Nanobody substitutions against a Bacillales transcription activator effector binding protein

Target protein, possibly a single domain of it: MNLIFINSVRTNNFKDELIMKKISELWQEASTQLSSREVVIYGVYYDYESDYKGDYSLSVAIESSKAVENNVQISEDSQYEVFNVNVEDDQGIINTWKEIWSREEEGTLNRAYSYDFEKYYPDGKIEIHIAIK

Starting binder, a nanobody (VHH): QVQLQESGGGLVQAGGSLRLSCTASGRTSDILSMGWFRQAPGKDREFVAAIGWSTGTSDNAGSVKGRFTISRDNAKNTVYLQMNSLKPEDTAVYYCAALDKNRPITNLRNVYWGQGTQVTVSS

In silico complex, binder last:
Amino acid sequence: MNLIFINSVRTNNFKDELIMKKISELWQEASTQLSSREVVIYGVYYDYESDYKGDYSLSVAIESSKAVENNVQISEDSQYEVFNVNVEDDQGIINTWKEIWSREEEGTLNRAYSYDFEKYYPDGKIEIHIAIK
Amino acid sequence: QVQLQESGGGLVQAGGSLRLSCTASGRTSDILSMGWFRQAPGKDREFVAAIGWSTGTSDNAGSVKGRFTISRDNAKNTVYLQMNSLKPEDTAVYYCAALDKNRPITNLRNVYWGQGTQVTVSS
Repeated sequence: MNLIFINSVRTNNFKDELIMKKISELWQEASTQLSSREVVIYGVYYDYESDYKGDYSLSVAIESSKAVENNVQISEDSQYEVFNVNVEDDQGIINTWKEIWSREEEGTLNRAYSYDFEKYYPDGKIEIHIAIK
Repeated sequence: QVQLQESGGGLVQAGGSLRLSCTASGRTSDILSMGWFRQAPGKDREFVAAIGWSTGTSDNAGSVKGRFTISRDNAKNTVYLQMNSLKPEDTAVYYCAALDKNRPITNLRNVYWGQGTQVTVSS
């Protein structure tokens, strides 16, 4: 799978007190460039410093049918666990991440910390894809 | 759970000033940061200002830089937005937002929101 990264920020969920600005402006800028809801949009987490408590990069991305020099390629051999977000719950995304972190702490989810992504479908469906070892 | 209550909105003439307040209640011990967003009719909600709860470090959207100042009173779990030199384009519903340490943010759907307070700037 080939992803074209539109933009990027570097942040930390637990230490970066200005994360609201960074995330808000990341998505606002990407929304301006995409202009349409007819495509699947990805929020891609990568370049992890450590585990989920560490610094990470976040990019908004779209899928490309063409391999180009500045694409990020997700290997077809990469193993993923897919989590469905309850979109009827305004806390659905955060509750799904809390489930992921809880399972990681319990040792029932062995994260690779390569590329993880939120997948936003045009119909409003949301999935979180977690790379596993 | 965190609940947010905004106040201080209203009608003001261009060039005027308003001060918004937002008080957090409930489970407030882990607040990482608080901020303000606004939504004009027919537009998406946009970032205005944020302040770090521990450090007091703050930042504003470019569109309000130099006109709006965010501040905090940790003892009261309250943030303030001082809005000076108001323009008609500042007309919007202003929403308080809060993020605690246990809430990753991937988009704006993951923060605690207040109910909003209307600010109307007449020309």

The site is largely helical. One target helix presents Ile19, Met20, Lys21, Ile23, Ser24 and Trp27, and another presents Ile93, Ile94, Trp97, Lys98 and Trp101. A loop running from Asn13 to Leu18 leads into the first, and strands contribute Tyr45, Glu118 and Tyr120. The binder's CDR1 and CDR2 meet the loop, its framework residues Phe37 and Phe47 rest on the first helix, and its CDR3 reaches both helices and the strands.

All structures and binding effects described here come from prediction, and none has been measured. Numbering is sequential along each chain and follows no antibody scheme. Each trial alters the parent, meaning the best binder so far.

Trial 1. Binder Asn102, in CDR3, only grazes target Phe14, Ile94, Lys98 and Trp101. How does predicted affinity change with Asn102→Gly? Result: Predicted affinity rises. Gly102 forms a backbone-to-backbone hydrogen bond with target Asn13, and binder Leu99 now packs on target Met20. Glycine has no side chain and unusual backbone freedom, which probably lets CDR3 approach the target loop closely enough to bond. This design becomes the parent.

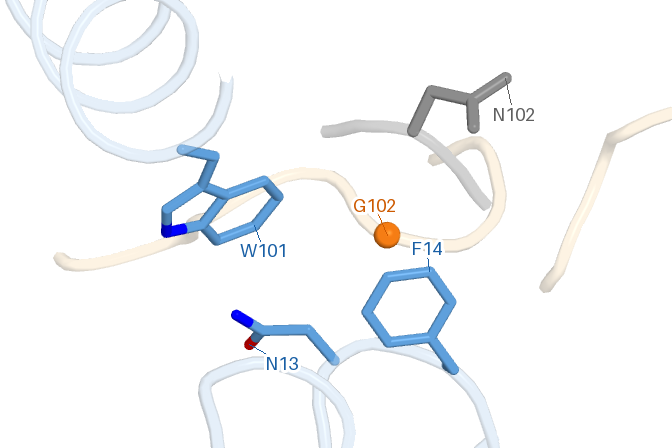
Asn102→Gly beside target Asn13, Phe14 and Trp101, with the old side chain in gray, the new residue in orange and target residues in blue. Here and below, any dashes link polar atoms that lie close in one sampled model; the discussion ignores those that don't recur across predictions.

Trial 2. In CDR2, Ser58 brushes target Leu18, while Asp59 packs on Leu18 and Lys21 and forms a salt bridge with that lysine. Suppose Ser58→Trp and Asp59→His are both present: is this a poorer binder? Result: Yes, it is predicted to be poorer. Trp58 finds no lasting contact. His59 keeps the packing but loses the salt bridge, as expected when a carboxylate gives way to a mostly neutral ring. The lost charge pair is a likely cost, although the two substitutions cannot be judged separately. The parent stays.

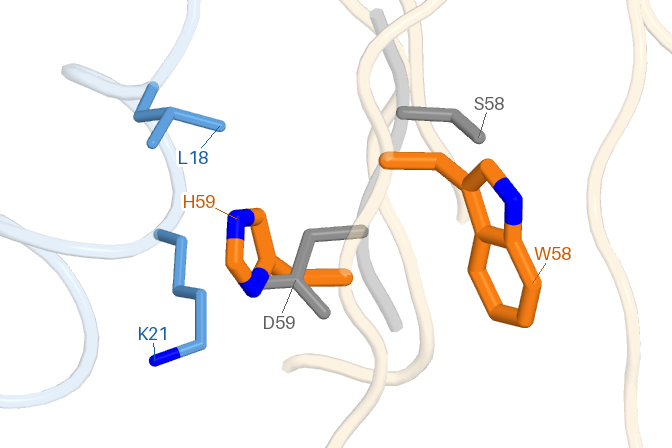
Ser58→Trp and Asp59→His, shown with target Leu18 and Lys21.

Trial 3. In CDR1, Leu32 lies against the target loop from Phe14 to Glu17, and Gly35 hardly reaches target Met20. If the parent acquires Leu32→Ala and Gly35→Thr, which way does binding move? Result: Sharply downward, by prediction. Ala32 has no steady hold on the loop. Thr35 packs on Met20, but binder Phe37 loses its own contact there, and binder Trp53 loses its backbone hydrogen bond to target Glu17. Alanine is probably too short to cover the loop, and threonine may add crowding near Met20. Neither is kept.

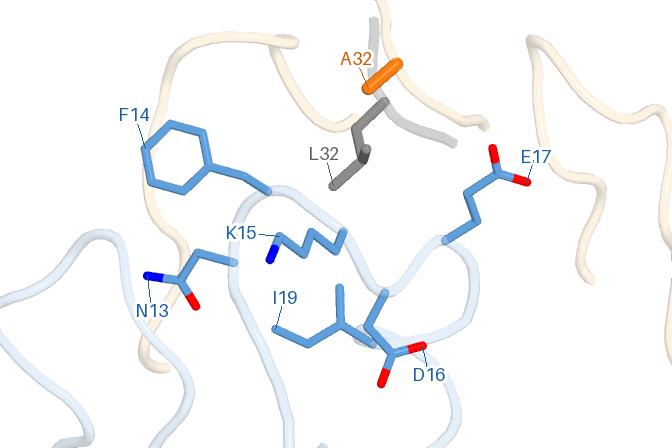
Leu32→Ala against target Asn13 through Glu17 and Ile19.

Trial 4. Thr57, in CDR2, packs on target Leu18. Should Thr57→Ala be considered a downgrade from the parent? Result: No, in the model it is essentially a lateral move. The smaller alanine only skims Leu18. Elsewhere, binder Asn60 gains a backbone hydrogen bond to target Lys21, and the binder residues touching Met20 reshuffle. The threonine's packing seems either minor or easily offset. The parent keeps Thr57.

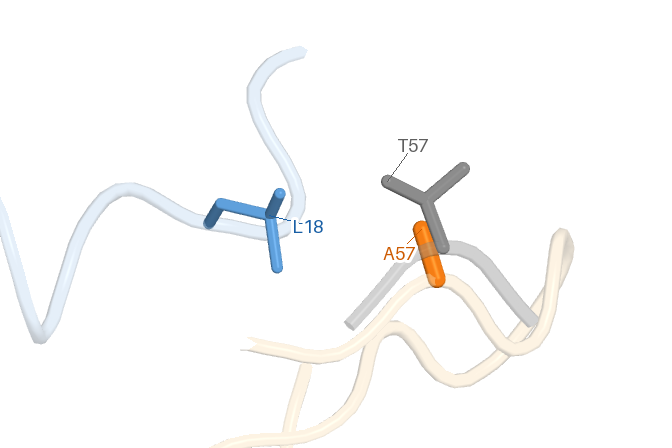
Thr57→Ala next to target Leu18.

Trial 5. Thr57 again starts out against target Leu18. What does Thr57→Leu do to predicted affinity? Result: Predicted affinity holds steady. Although larger and more hydrophobic, leucine makes as little contact with Leu18 as alanine does, and much the same shifts occur nearby. Together, the two trials suggest that position 57 is a tolerant edge of the interface, where extra bulk finds nothing to fill. The parent is unchanged.

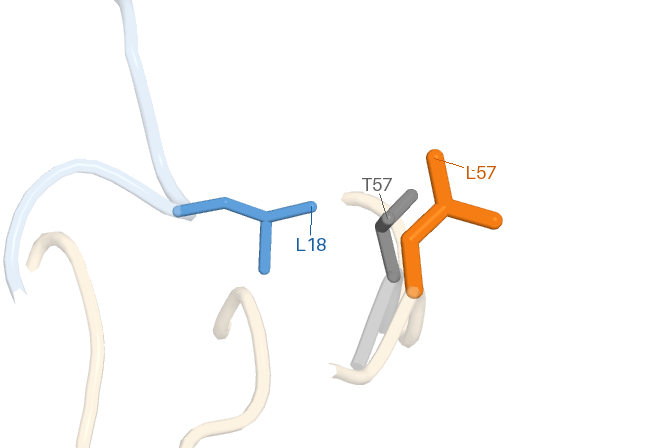
Thr57→Leu next to target Leu18.

Trial 6. Gly52, in CDR2, is only just in contact with target Glu17. Would Gly52→Tyr make the nanobody a poorer binder? Result: Yes, a poorer one in the prediction. Tyr52 packs on Glu17, but binder Leu32 loses target Lys15, Asp16 and Glu17. The ring probably takes up room that the target loop needs in order to sit against CDR1, so the new contact comes at the expense of more useful ones. Gly52 is retained.

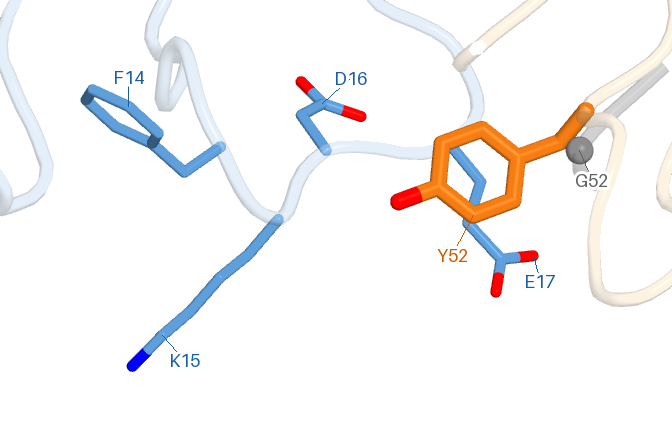
Gly52→Tyr with target Phe14, Lys15, Asp16 and Glu17.

Trial 7. In CDR3, Leu99 packs on target Met20. Thr106 packs on target Tyr45 and Glu118, hydrogen-bonds to Glu118 and Tyr120, and makes a backbone hydrogen bond to Trp27. Where does binding go if the parent takes on Leu99→Lys and Thr106→Arg? Result: Downward, the model suggests. Lys99 packs on target Ile19 and Met20 and bonds to the backbone of Asn13, but Arg106 keeps only glancing contacts. Arginine might seem a natural partner for Glu118, yet no salt bridge forms. It is probably too long for a niche that suits threonine's short hydroxyl side chain, though Lys99 may share the cost. The pair is dropped.

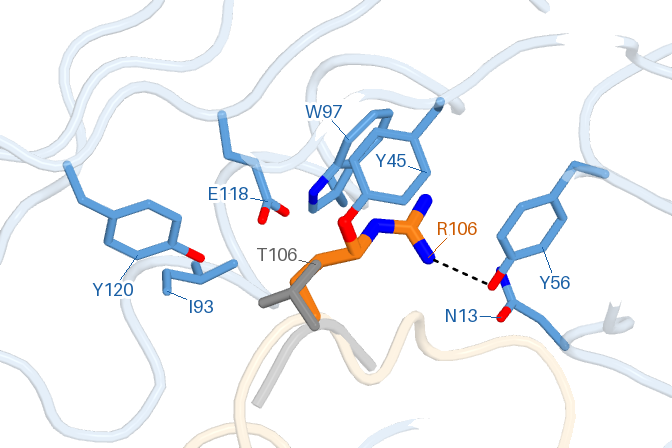
Thr106→Arg among target residues including Tyr45, Trp97, Glu118 and Tyr120.

Trial 8. In CDR3, Lys101 lightly touches target Asn13 and Phe14, and Pro104 sits against target Ile94, Trp97 and Trp101. Is the variant with Lys101→Leu and Pro104→Phe a downgrade? Result: Yes, a predicted downgrade. Leu101 packs on Phe14, but Phe104 holds only Trp101. Binder Leu32 also loses part of the target loop, and binder Thr106 loses its backbone bond to Trp27. Proline's compact ring may both fit this hydrophobic patch and brace CDR3, though it is not tested alone. The parent stays.

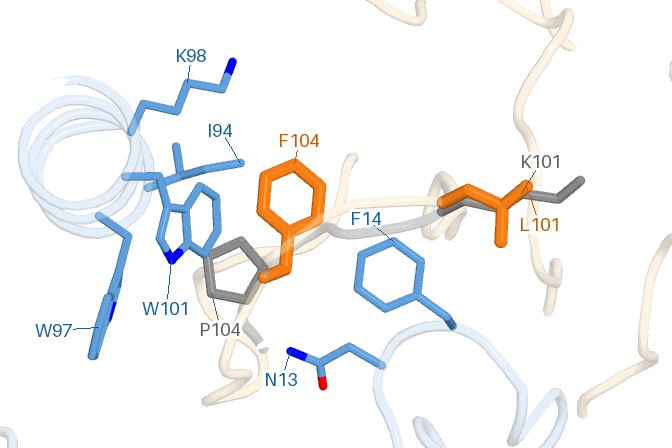
Lys101→Leu and Pro104→Phe with target Asn13, Phe14, Ile94, Trp97, Lys98 and Trp101.

Trial 9. Leu32 covers target Phe14 through Glu17, and Asn107, in CDR3, hydrogen-bonds to target Tyr120. How does predicted affinity respond to Leu32→Phe with Asn107→Phe? Result: Predicted affinity goes up. Phe32 keeps the leucine's contacts and extends to target Asn13 and Ile19. Phe107 trades the hydrogen bond for packing on target Trp27 and Tyr120, and framework Phe47 gains contacts with target Glu25 and Gln28. A broad ring plausibly suits both the loop surface and the aromatic pair, but the gain cannot be assigned to either substitution. Both enter the new parent.

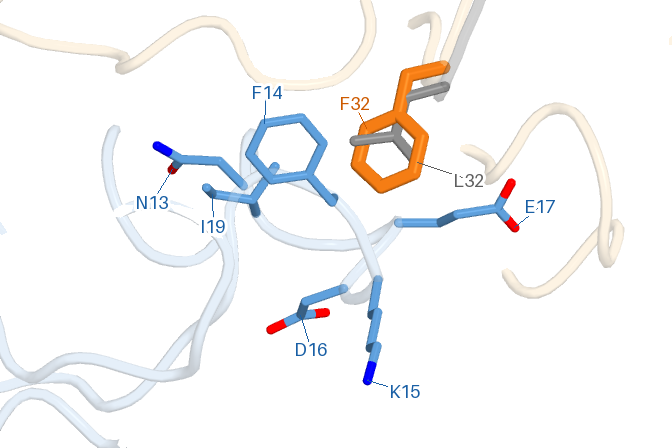
Leu32→Phe against target Asn13 through Glu17 and Ile19.

Trial 10. In this parent, Gly52 still only brushes target Glu17. Suppose Gly52→Asn is present: does the nanobody bind less well? Result: Yes, far less well by prediction. Asn52 packs on Glu17 and binder Thr57 gains a hydrogen bond to it, but binder Phe32 loses target Lys15 and Glu17. This echoes the tyrosine in trial 6. Since an aromatic ring and a small polar group both disturb residue 32's packing, the likely need is for empty space, or for a backbone shape that favors glycine. Gly52 stays.

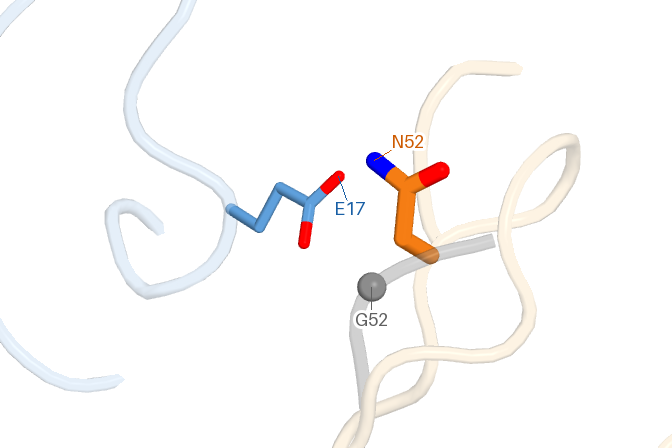
Gly52→Asn beside target Glu17.

Trial 11. Phe32 spans target Asn13 through Glu17 and Ile19, while Asp59 packs on target Leu18 and Lys21 and pairs with the lysine's charge. With Phe32→Asn and Asp59→Gln, in which direction does binding move? Result: Steeply downward, according to the model. Asn32 bonds to the backbone of Asp16 and packs on Glu17, leaving most of the loop uncovered. Neutral Gln59 keeps the packing without the salt bridge. Both losses probably matter, in line with trials 2 and 3, though their shares are unknown. Neither substitution is carried forward.

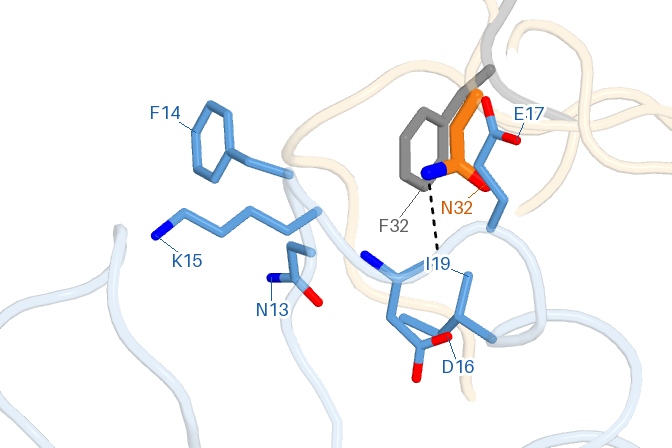
Phe32→Asn against target Asn13 through Glu17 and Ile19.

Trial 12. Ser54, in CDR2, hydrogen-bonds to target Glu17 through its backbone. Should Ser54→Asn count as a downgrade? Result: No, predicted binding is about level. Asn54 keeps the backbone bond and adds a side-chain bond to Glu17, while neighboring binder Trp53 loses its backbone bond to that residue. The gain and loss may simply cancel. The parent keeps Ser54.

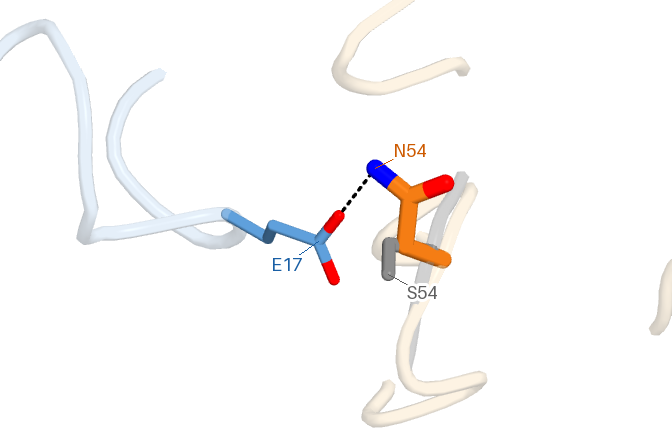
Ser54→Asn beside target Glu17.

Trial 13. Leu108, in CDR3, rests on target Ser24. What happens to predicted affinity with Leu108→Gln? Result: Predicted affinity barely changes. Gln108 makes no persistent contact with the target. A leucine against a small polar serine probably buries little hydrophobic surface, so there is little to lose. The parent remains as it is.

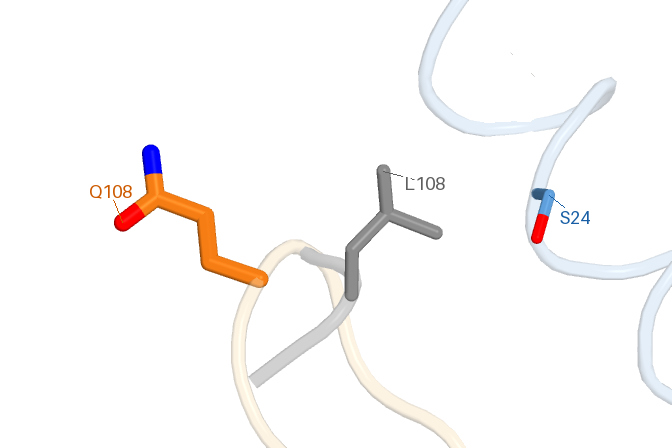
Leu108→Gln near target Ser24.

Trial 14. In CDR3, Arg109 packs on target Ile93, and Asn110 grazes Ile93 and Ile94. Would Arg109→Asn together with Asn110→Gly give a poorer binder? Result: No, a better one is predicted. Asn109 packs on Ile94, and Gly110 only just touches it. Binder Pro104 gains target Lys98 and binder Val111 gains target Met20, while binder Arg103 loses its packing on Ile94. Smaller residues may let CDR3 settle against the helices, but these modest shifts do not clearly explain the gain or show which substitution supplies it. Both pass into the new parent.

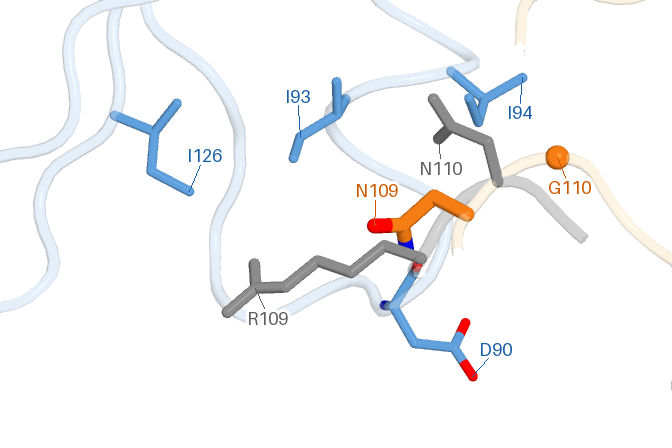
Arg109→Asn and Asn110→Gly with target Asp90, Ile93, Ile94 and Ile126.

Trial 15. Gly35 lies just within reach of target Met20, and Ser54 bonds through its backbone to target Glu17. If the parent acquires Gly35→Ala and Ser54→Arg, which way does binding move? Result: Probably nowhere; the prediction stays flat. Ala35 packs on Met20, and Arg54 keeps the backbone bond without forming a salt bridge to Glu17. As trial 12 also suggests, position 54 seems to work mainly through its backbone. Neither substitution is adopted.

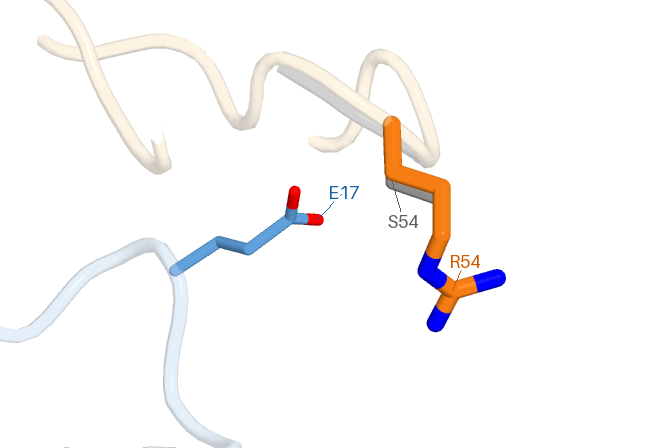
Ser54→Arg beside target Glu17.

The best design overall comes from trial 14 and carries Leu32→Phe, Asn102→Gly, Asn107→Phe, Arg109→Asn and Asn110→Gly. It is predicted to bind far better than the starting nanobody, and its interface is modelled with confidence.

Final binder: QVQLQESGGGLVQAGGSLRLSCTASGRTSDIFSMGWFRQAPGKDREFVAAIGWSTGTSDNAGSVKGRFTISRDNAKNTVYLQMNSLKPEDTAVYYCAALDKGRPITFLNGVYWGQGTQVTVSS

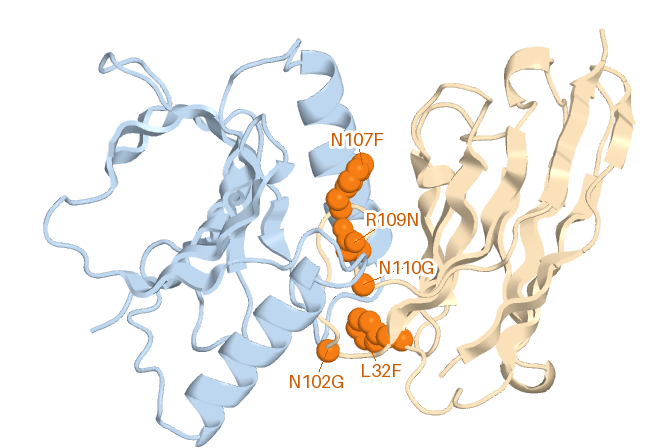
The whole final complex, with the target in pale blue, the binder in pale orange and the side chains that differ from the start as orange spheres.

At the target loop, the predictions favor a large hydrophobic residue at binder position 32, with phenylalanine covering Phe14 through Glu17. They favor glycine at 52, beside the backbone of binder residues 53 to 55 that hydrogen-bonds to target Glu17, and glycine at 102, which bonds to target Asn13. These two glycines are supported by single substitutions, whereas most other preferences are inferred from pairs.

Along the helices and strands, the predictions favor aspartate at binder position 59 opposite target Lys21, proline at 104 against Ile94, Trp97 and Trp101, threonine at 106 by Glu118, and an aromatic ring at 107 on Trp27. The smaller asparagine and glycine pair is preferred at 109 and 110. Binder Phe37, Phe47, Ile105 and Val111 pack on the first helix in the final model but are never varied. Positions 54, 57 and 108 tolerate the replacements tried, with no predicted gain.

The predictions argue against adding a side chain at 52, shrinking residue 32, removing the negative charge at 59, or putting bulky residues at 104 and 106. They favor a new contact only when it does not cost the binder its hold on the target loop or the seating of CDR3.